Scientist: An arginine on a helix sits at the centre of this site on the YqcC-like domain-containing protein from Erwiniaceae, and the binder is a nanobody.

The target sequence is: MSREQQVQQRLLAIESLLKQAGLWQYVAPVSEAFTSTEPFCLDTMTPLQWLQWILLPRMQALLDAGAPLPVSMALAPYYEVALEGEIPERAQLLHLLNEFDQLFESP

The starting nanobody is: EVQLVESGGRLVRTGGSLRLSCAASGFTVSILDMGWFRQAPGKEREVVAAIHGFTGVTWHADFVKGRFTISRDNAKNTVYLQMNSLKPEDTAVYYCAANTGFGDGRRPENYDYWGQGTQVTVSS

Folding the sequences together gives this model.
Amino acid sequence: MSREQQVQQRLLAIESLLKQAGLWQYVAPVSEAFTSTEPFCLDTMTPLQWLQWILLPRMQALLDAGAPLPVSMALAPYYEVALEGEIPERAQLLHLLNEFDQLFESP
Amino acid sequence: EVQLVESGGRLVRTGGSLRLSCAASGFTVSILDMGWFRQAPGKEREVVAAIHGFTGVTWHADFVKGRFTISRDNAKNTVYLQMNSLKPEDTAVYYCAANTGFGDGRRPENYDYWGQGTQVTVSS
Repeated sequence: MSREQQVQQRLLAIESLLKQAGLWQYVAPVSEAFTSTEPFCLDTMTPLQWLQWILLPRMQALLDAGAPLPVSMALAPYYEVALEGEIPERAQLLHLLNEFDQLFESP
Repeated sequence: EVQLVESGGRLVRTGGSLRLSCAASGFTVSILDMGWFRQAPGKEREVVAAIHGFTGVTWHADFVKGRFTISRDNAKNTVYLQMNSLKPEDTAVYYCAANTGFGDGRRPENYDYWGQGTQVTVSS
């Protein structure tokens, strides 16, 4: 299985977890939320909003275009702090994000 | 294969204007984060402006605020830096760069692909 196919499978797994957990939003954040220049849109989006509305769509766009994938990824460290154990699915989501990050390790 | 090719650098007088171009190939400029950096002799490379690939949001360094504008033309797969009110301290090699990840776009270490650079010289 290609790395691109593995990335696609992990994006679907993350989406499925968020939906199963009732964390998936069906209405987008206000347009102003998307004007942030901060990493992870820290000033305008929750960590879960950034995952759903920035990371997933951008990664999907990269796959759809056959564009180069990131050379490294470090989502799990951010979410480990940001989620603070406030949701029942924290451990499961962190596991998926760790698996996702590992797809982008340099040799 | 990703390539970035800068052009448009030249000698200009103080107060003049110049537009730099960065032609991209191997990817679509609207997907990756893109940035303009500069490096004067003996100095570290510093960010000038950035544009977020997915959202199109732009950021400009304080020292160029109101004078320089980053933009892109998706149809031409090209990123621009419009430079107005040029000063001798703007003299540097200007680099176009692409960031495939989600790291802070103001830090050069987060950029994966770099152009060869184009020289801008501003005379007094």

How do they meet?

Colleague: The structures and every change in binding are computed, not measured. Numbered sequentially along each chain, that arginine is the target's Arg58. It forms a salt bridge with the binder's Asp33 and hydrogen bonds with the binder's backbone at Ile31, Asn99 and Gly101.

Scientist: Taking the start as our working design, does the binder's glycine 101 to tyrosine mutant lose affinity?

Colleague: Yes, it is predicted to. Gly101, in CDR3, bonds to the target's Arg58 through its backbone. The mutant has no reliable pose, so its contacts are unknown, but there may be no room for a ring.

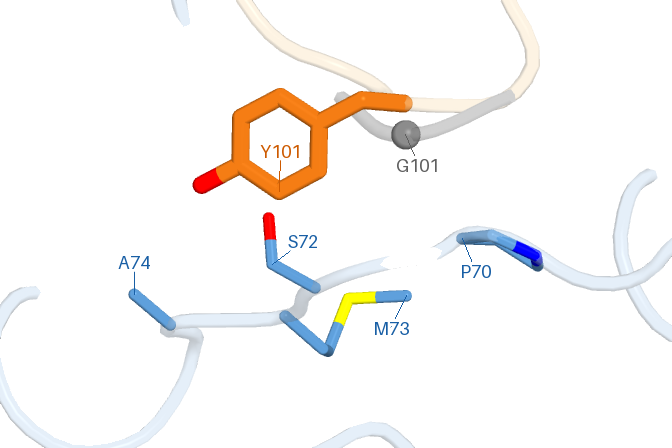
Glycine 101 to tyrosine, with the old residue gray, the new orange, and the target's Pro70, Ser72 and Met73 blue. Throughout, dashed lines are the polar contacts of just the one model drawn; some don't hold up in repeat predictions, and the text doesn't count them.

Scientist: Would glycine 101 to asparagine make a stronger or a weaker candidate?

Colleague: Weaker, the predictions suggest, and again the binder cannot be placed with confidence. Asparagine is smaller and polar, so the backbone bond may depend on glycine's minimal size or its flexibility.

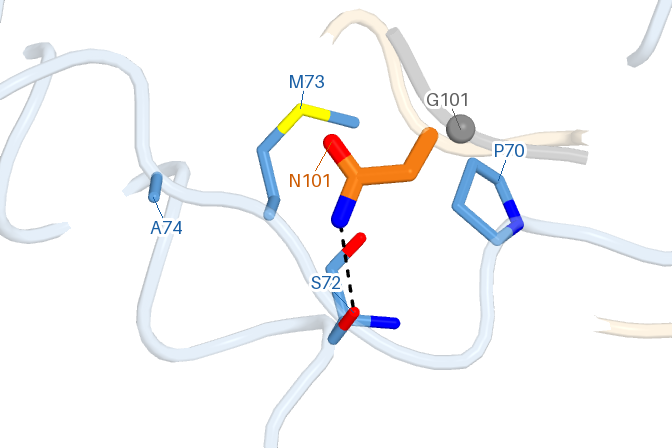
Glycine 101 to asparagine, beside the target's Pro70, Ser72 and Met73.

Scientist: Rate phenylalanine 102 to tyrosine: helps, hurts, or neutral?

Colleague: Hurts, by prediction. Phe102, in CDR3, nestles among the target's Trp50, Leu55, Arg58, Met59 and Met73. Tyrosine yields no dependable pose; its hydroxyl may be costly to bury in this largely hydrophobic pocket.

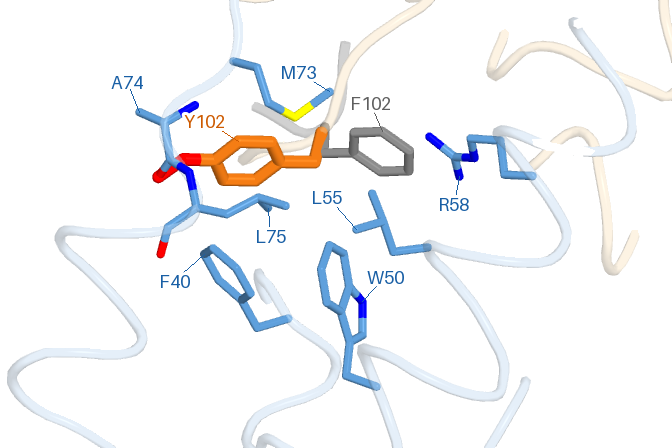
Phenylalanine 102 to tyrosine, among the target's Trp50, Leu55, Arg58 and Met73.

Scientist: Does leucine 32 to tryptophan, with aspartate 112 to phenylalanine, favour binding or disfavour it?

Colleague: The pair is expected to disfavour it. Leu32 in CDR1 grazes the target's Arg58, Leu62 and Pro68, while Asp112 in CDR3 rests against its Val71. Both replacements add bulk, but the resulting arrangement is uncertain, and neither can be blamed alone.

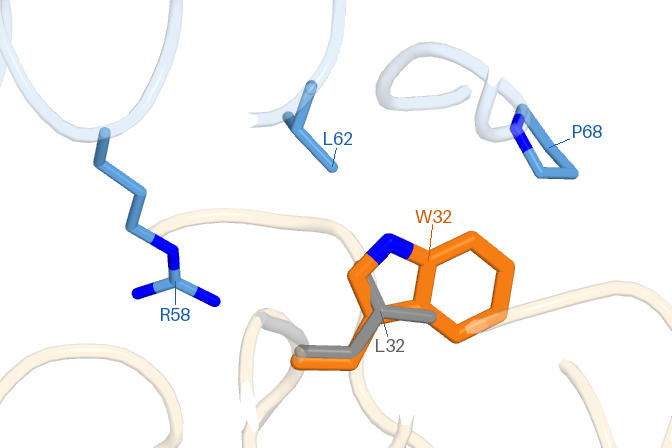
Leucine 32 to tryptophan, near the target's Arg58, Leu62 and Pro68.

Scientist: Does the valine 57 to tyrosine mutant lose affinity?

Colleague: Yes, predicted affinity falls. Val57, in CDR2, lies against the target's Thr35. No trustworthy pose emerges for tyrosine, which is perhaps too large there.

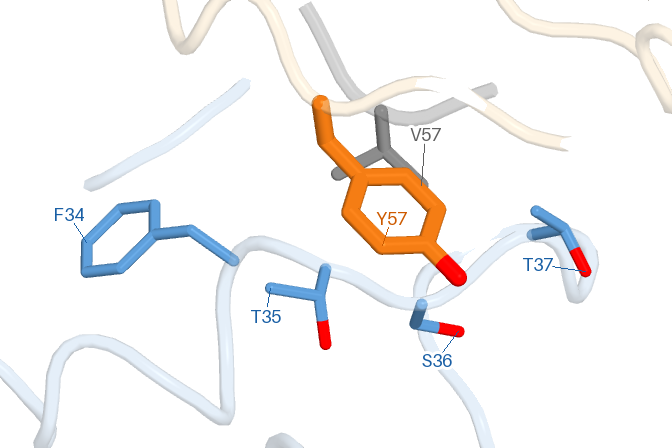
Valine 57 to tyrosine, beside the target's Phe34, Thr35 and Thr37.

Scientist: Would isoleucine 31 to leucine, with valine 57 to alanine, be stronger or weaker?

Colleague: Far stronger as modelled, and this becomes the working design. In CDR1, Ile31 has its backbone bond to the target's Arg58 and leans on Leu62; leucine only brushes those two and the target's Ala61, Ala65 and Ala67. The binder's Ala57 still meets Thr35, and its His52 gains contact with the target's Thr37. A smaller residue may let CDR2 settle closer, but the credit belongs to the pair.

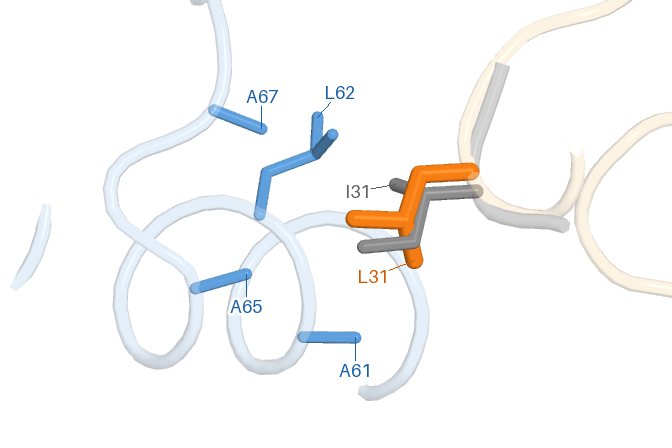
Isoleucine 31 to leucine, with the target's Ala61, Leu62, Ala65 and Ala67.

Scientist: How does glycine 101 to histidine rate?

Colleague: It hurts predicted binding badly. The backbone bond to the target's Arg58 disappears, and histidine merely skims its Pro70, Val71 and Ser72. As with tyrosine and asparagine, a side chain here seems to disturb the loop's fit.

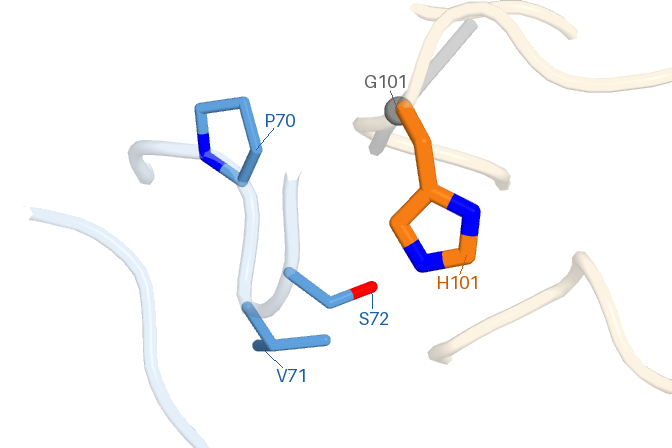
Glycine 101 to histidine, beside the target's Pro70, Val71 and Ser72.

Scientist: Does threonine 100 to leucine favour binding or disfavour it?

Colleague: Strongly disfavours it, in the prediction. In the working design, CDR3's Thr100 hydrogen-bonds to the backbone of the target's Val71, and through its own backbone to Arg58. Leucine trades both bonds for contact with the target's Pro68, Leu69 and Pro70, while the binder's Phe27 leaves Pro68. The larger side chain probably displaces the loop.

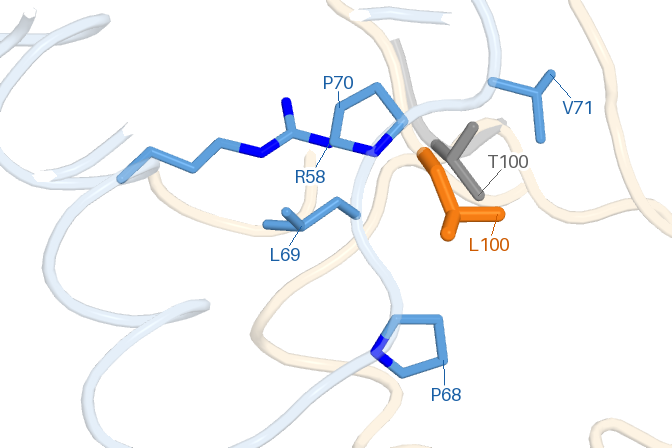
Threonine 100 to leucine, with the target's Arg58 and Pro68 through Val71.

Scientist: Does histidine 52 to serine, with threonine 55 to leucine, cost affinity?

Colleague: Yes, computed affinity drops. Both sit in CDR2. Serine gives up histidine's contact with the target's Thr37, while leucine meets the target's Phe34 as threonine does. The lost contact is a plausible cause, though the mutations are not separated.

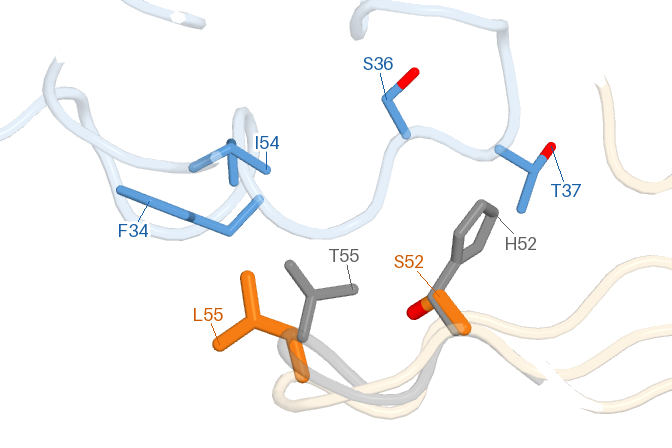
Threonine 55 to leucine and histidine 52 to serine, near the target's Phe34 and Thr37.

Scientist: Would phenylalanine 54 to tyrosine be a stronger or a weaker candidate?

Colleague: Neither; it is predicted to be about equivalent, so phenylalanine stays. Either ring at this CDR2 position lies against the target's Pro57 and Arg58, suggesting the hydroxyl is tolerated. The framework's Val2 loses touch with the target's Pro68 at no evident cost.

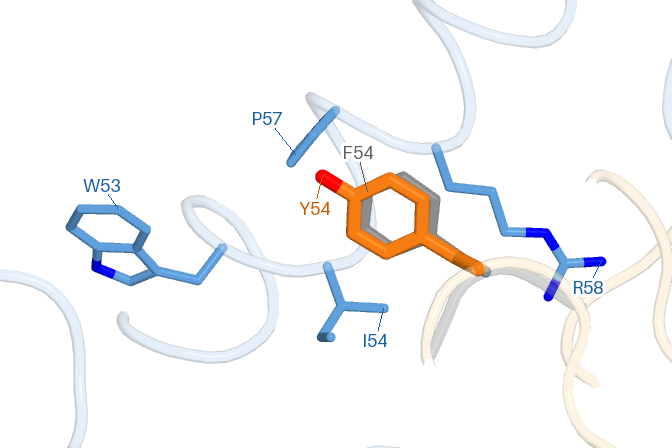
Phenylalanine 54 to tyrosine, beside the target's Pro57 and Arg58.

Scientist: Rate threonine 100 to alanine: helps, hurts, or neutral?

Colleague: Helps, as computed, and it joins the working design. Alanine gives up the bond to the target's Val71 but keeps the backbone bond to Arg58 and fits against Leu69 and Pro70. Unlike leucine, it appears small enough to reach this nonpolar patch without pulling the loop off the arginine.

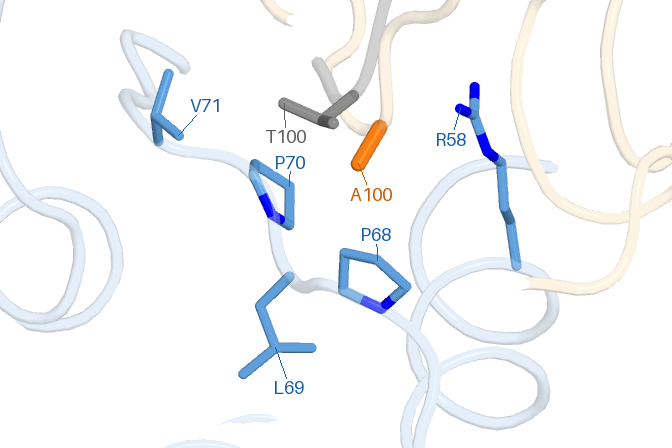
Threonine 100 to alanine, with the target's Arg58, Leu69, Pro70 and Val71.

Scientist: Does glycine 105 to isoleucine favour binding or disfavour it?

Colleague: It is predicted to favour it, and is carried forward. Gly105, in CDR3, has no lasting contact, and isoleucine only just reaches the target's Thr37. So light a touch does not explain the gain.

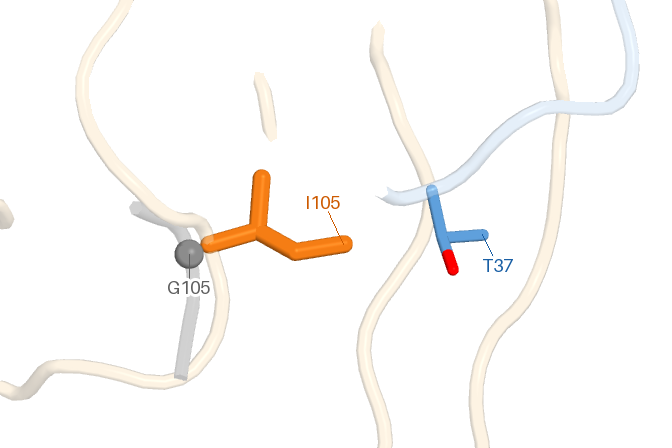
Glycine 105 to isoleucine, near the target's Thr37.

Scientist: Does the mutant combining glycine 101 to alanine and phenylalanine 102 to histidine lose affinity?

Colleague: Yes, a large loss is predicted, and no pose is convincing. Alanine may disturb the backbone bond to the target's Arg58, and histidine is more polar than the ring that fills the pocket. Their shares cannot be told apart.

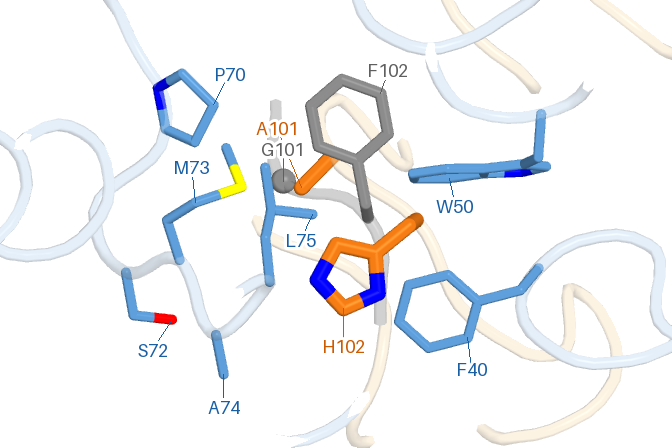
Phenylalanine 102 to histidine and glycine 101 to alanine, among the target's Trp50, Pro70 and Met73.

Scientist: Would histidine 52 to threonine be stronger or weaker?

Colleague: Stronger, by prediction, so the working design takes it. Both residues contact the target's Thr37, which leaves the gain unexplained. Perhaps compact, branched threonine fits more easily while keeping a contact that serine lacks.

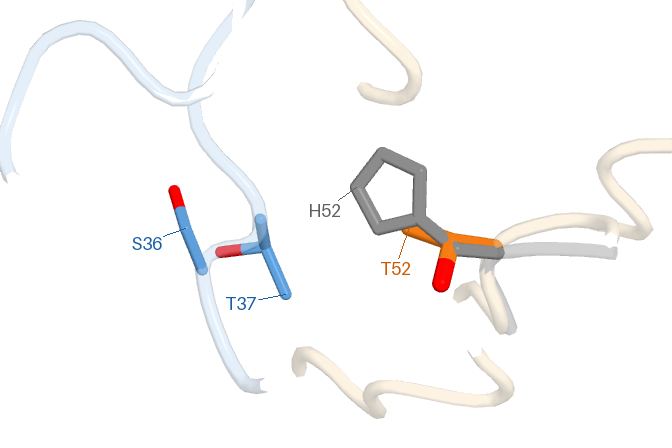
Histidine 52 to threonine, beside the target's Ser36 and Thr37.

Scientist: How would you rate aspartate 33 to tryptophan?

Colleague: It hurts modelled binding severely. Asp33, in CDR1, pairs its negative charge with the target's Arg58. Tryptophan still touches the arginine, but packing apparently cannot replace the salt bridge.

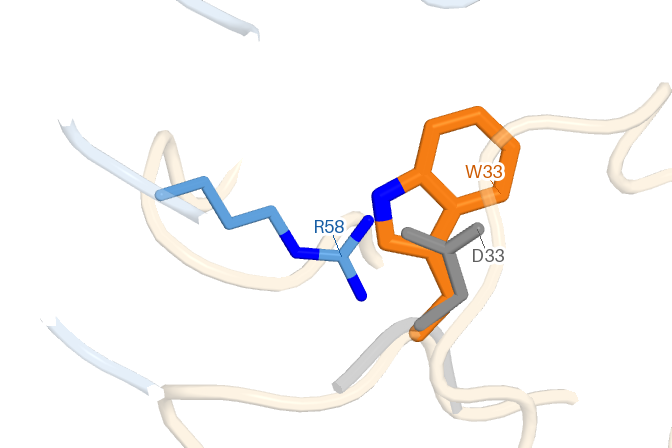
Aspartate 33 to tryptophan, beside the target's Arg58.

Scientist: Does phenylalanine 102 to alanine favour binding or disfavour it?

Colleague: Disfavours it, as predicted. Of the target's pocket residues, alanine reaches only Trp50, and the binder's Ala100 loses the target's Leu69. Removing the ring presumably leaves the pocket underfilled.

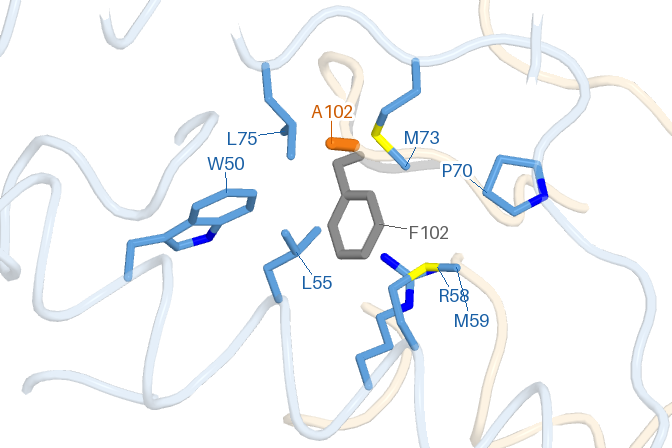
Phenylalanine 102 to alanine, among the target's Trp50, Leu55, Met59 and Met73.

Scientist: Does phenylalanine 102 to aspartate, with isoleucine 105 to histidine, lose affinity?

Colleague: Yes, expected affinity falls sharply. Aspartate retains only the target's Met73, while histidine rests on Thr37, as isoleucine now does. The binder's Leu31 and Asp33 lose their respective backbone bond and salt bridge to Arg58, and its Val2 leaves the target's Pro68. Charge in a hydrophobic pocket is the likelier cause, though it is not isolated.

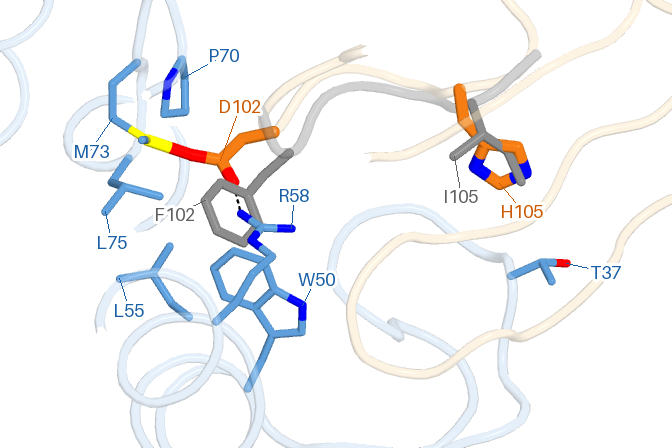
Phenylalanine 102 to aspartate and isoleucine 105 to histidine, with the target's Thr37, Trp50, Arg58 and Met73.

Scientist: Would tryptophan 59 to glutamate be stronger or weaker?

Colleague: Neither; predicted binding is about the same, and tryptophan stays. This CDR2 position keeps its contact with the target's Thr37 and adds a hydrogen bond to it, but the binder's Leu31 loses its backbone bond to Arg58. The changes may cancel.

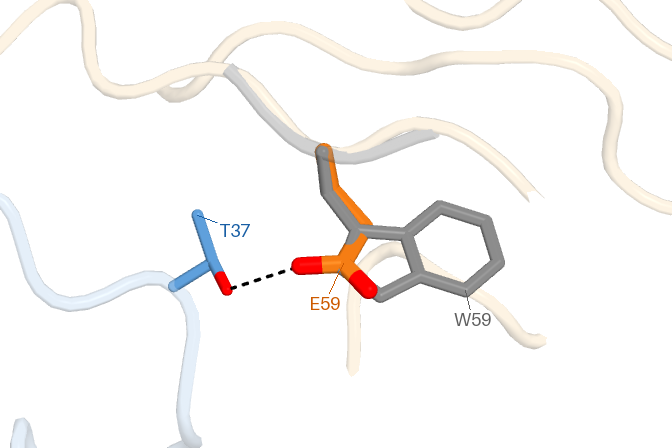
Tryptophan 59 to glutamate, beside the target's Thr37.

Scientist: Which design comes out best overall?

Colleague: The one carrying isoleucine 31 to leucine, histidine 52 to threonine, valine 57 to alanine, threonine 100 to alanine and glycine 105 to isoleucine. It is predicted to bind far better than the start, with a confidently modelled interface.

Its sequence is: EVQLVESGGRLVRTGGSLRLSCAASGFTVSLLDMGWFRQAPGKEREVVAAITGFTGATWHADFVKGRFTISRDNAKNTVYLQMNSLKPEDTAVYYCAANAGFGDIRRPENYDYWGQGTQVTVSS

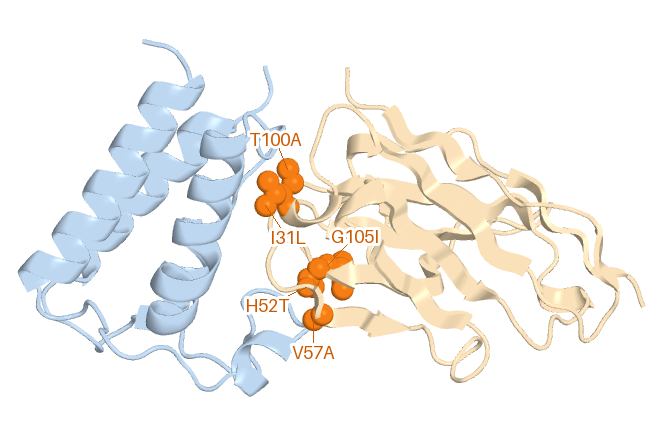
The final complex, with the target pale blue, the binder pale orange, and side chains that differ from the start as orange spheres.

Scientist: So what does this target want from a binder?

Colleague: The predictions favour surrounding the target's Arg58 with a negative charge at binder position 33 and backbone bonds from positions 31, 99, 100 and 101, while the binder's Phe102 fills the hydrophobic pocket. They prefer glycine at 101, small alanine at 100, threonine at 52 and isoleucine at 105, with Leu31 and Ala57 supported as a pair. Position 54 tolerates tyrosine, and 59 glutamate. They disfavour adding a side chain at 101, bulk at 57 or 100, a smaller or more polar residue at 102, and trading the salt bridge at 33 for an aromatic ring.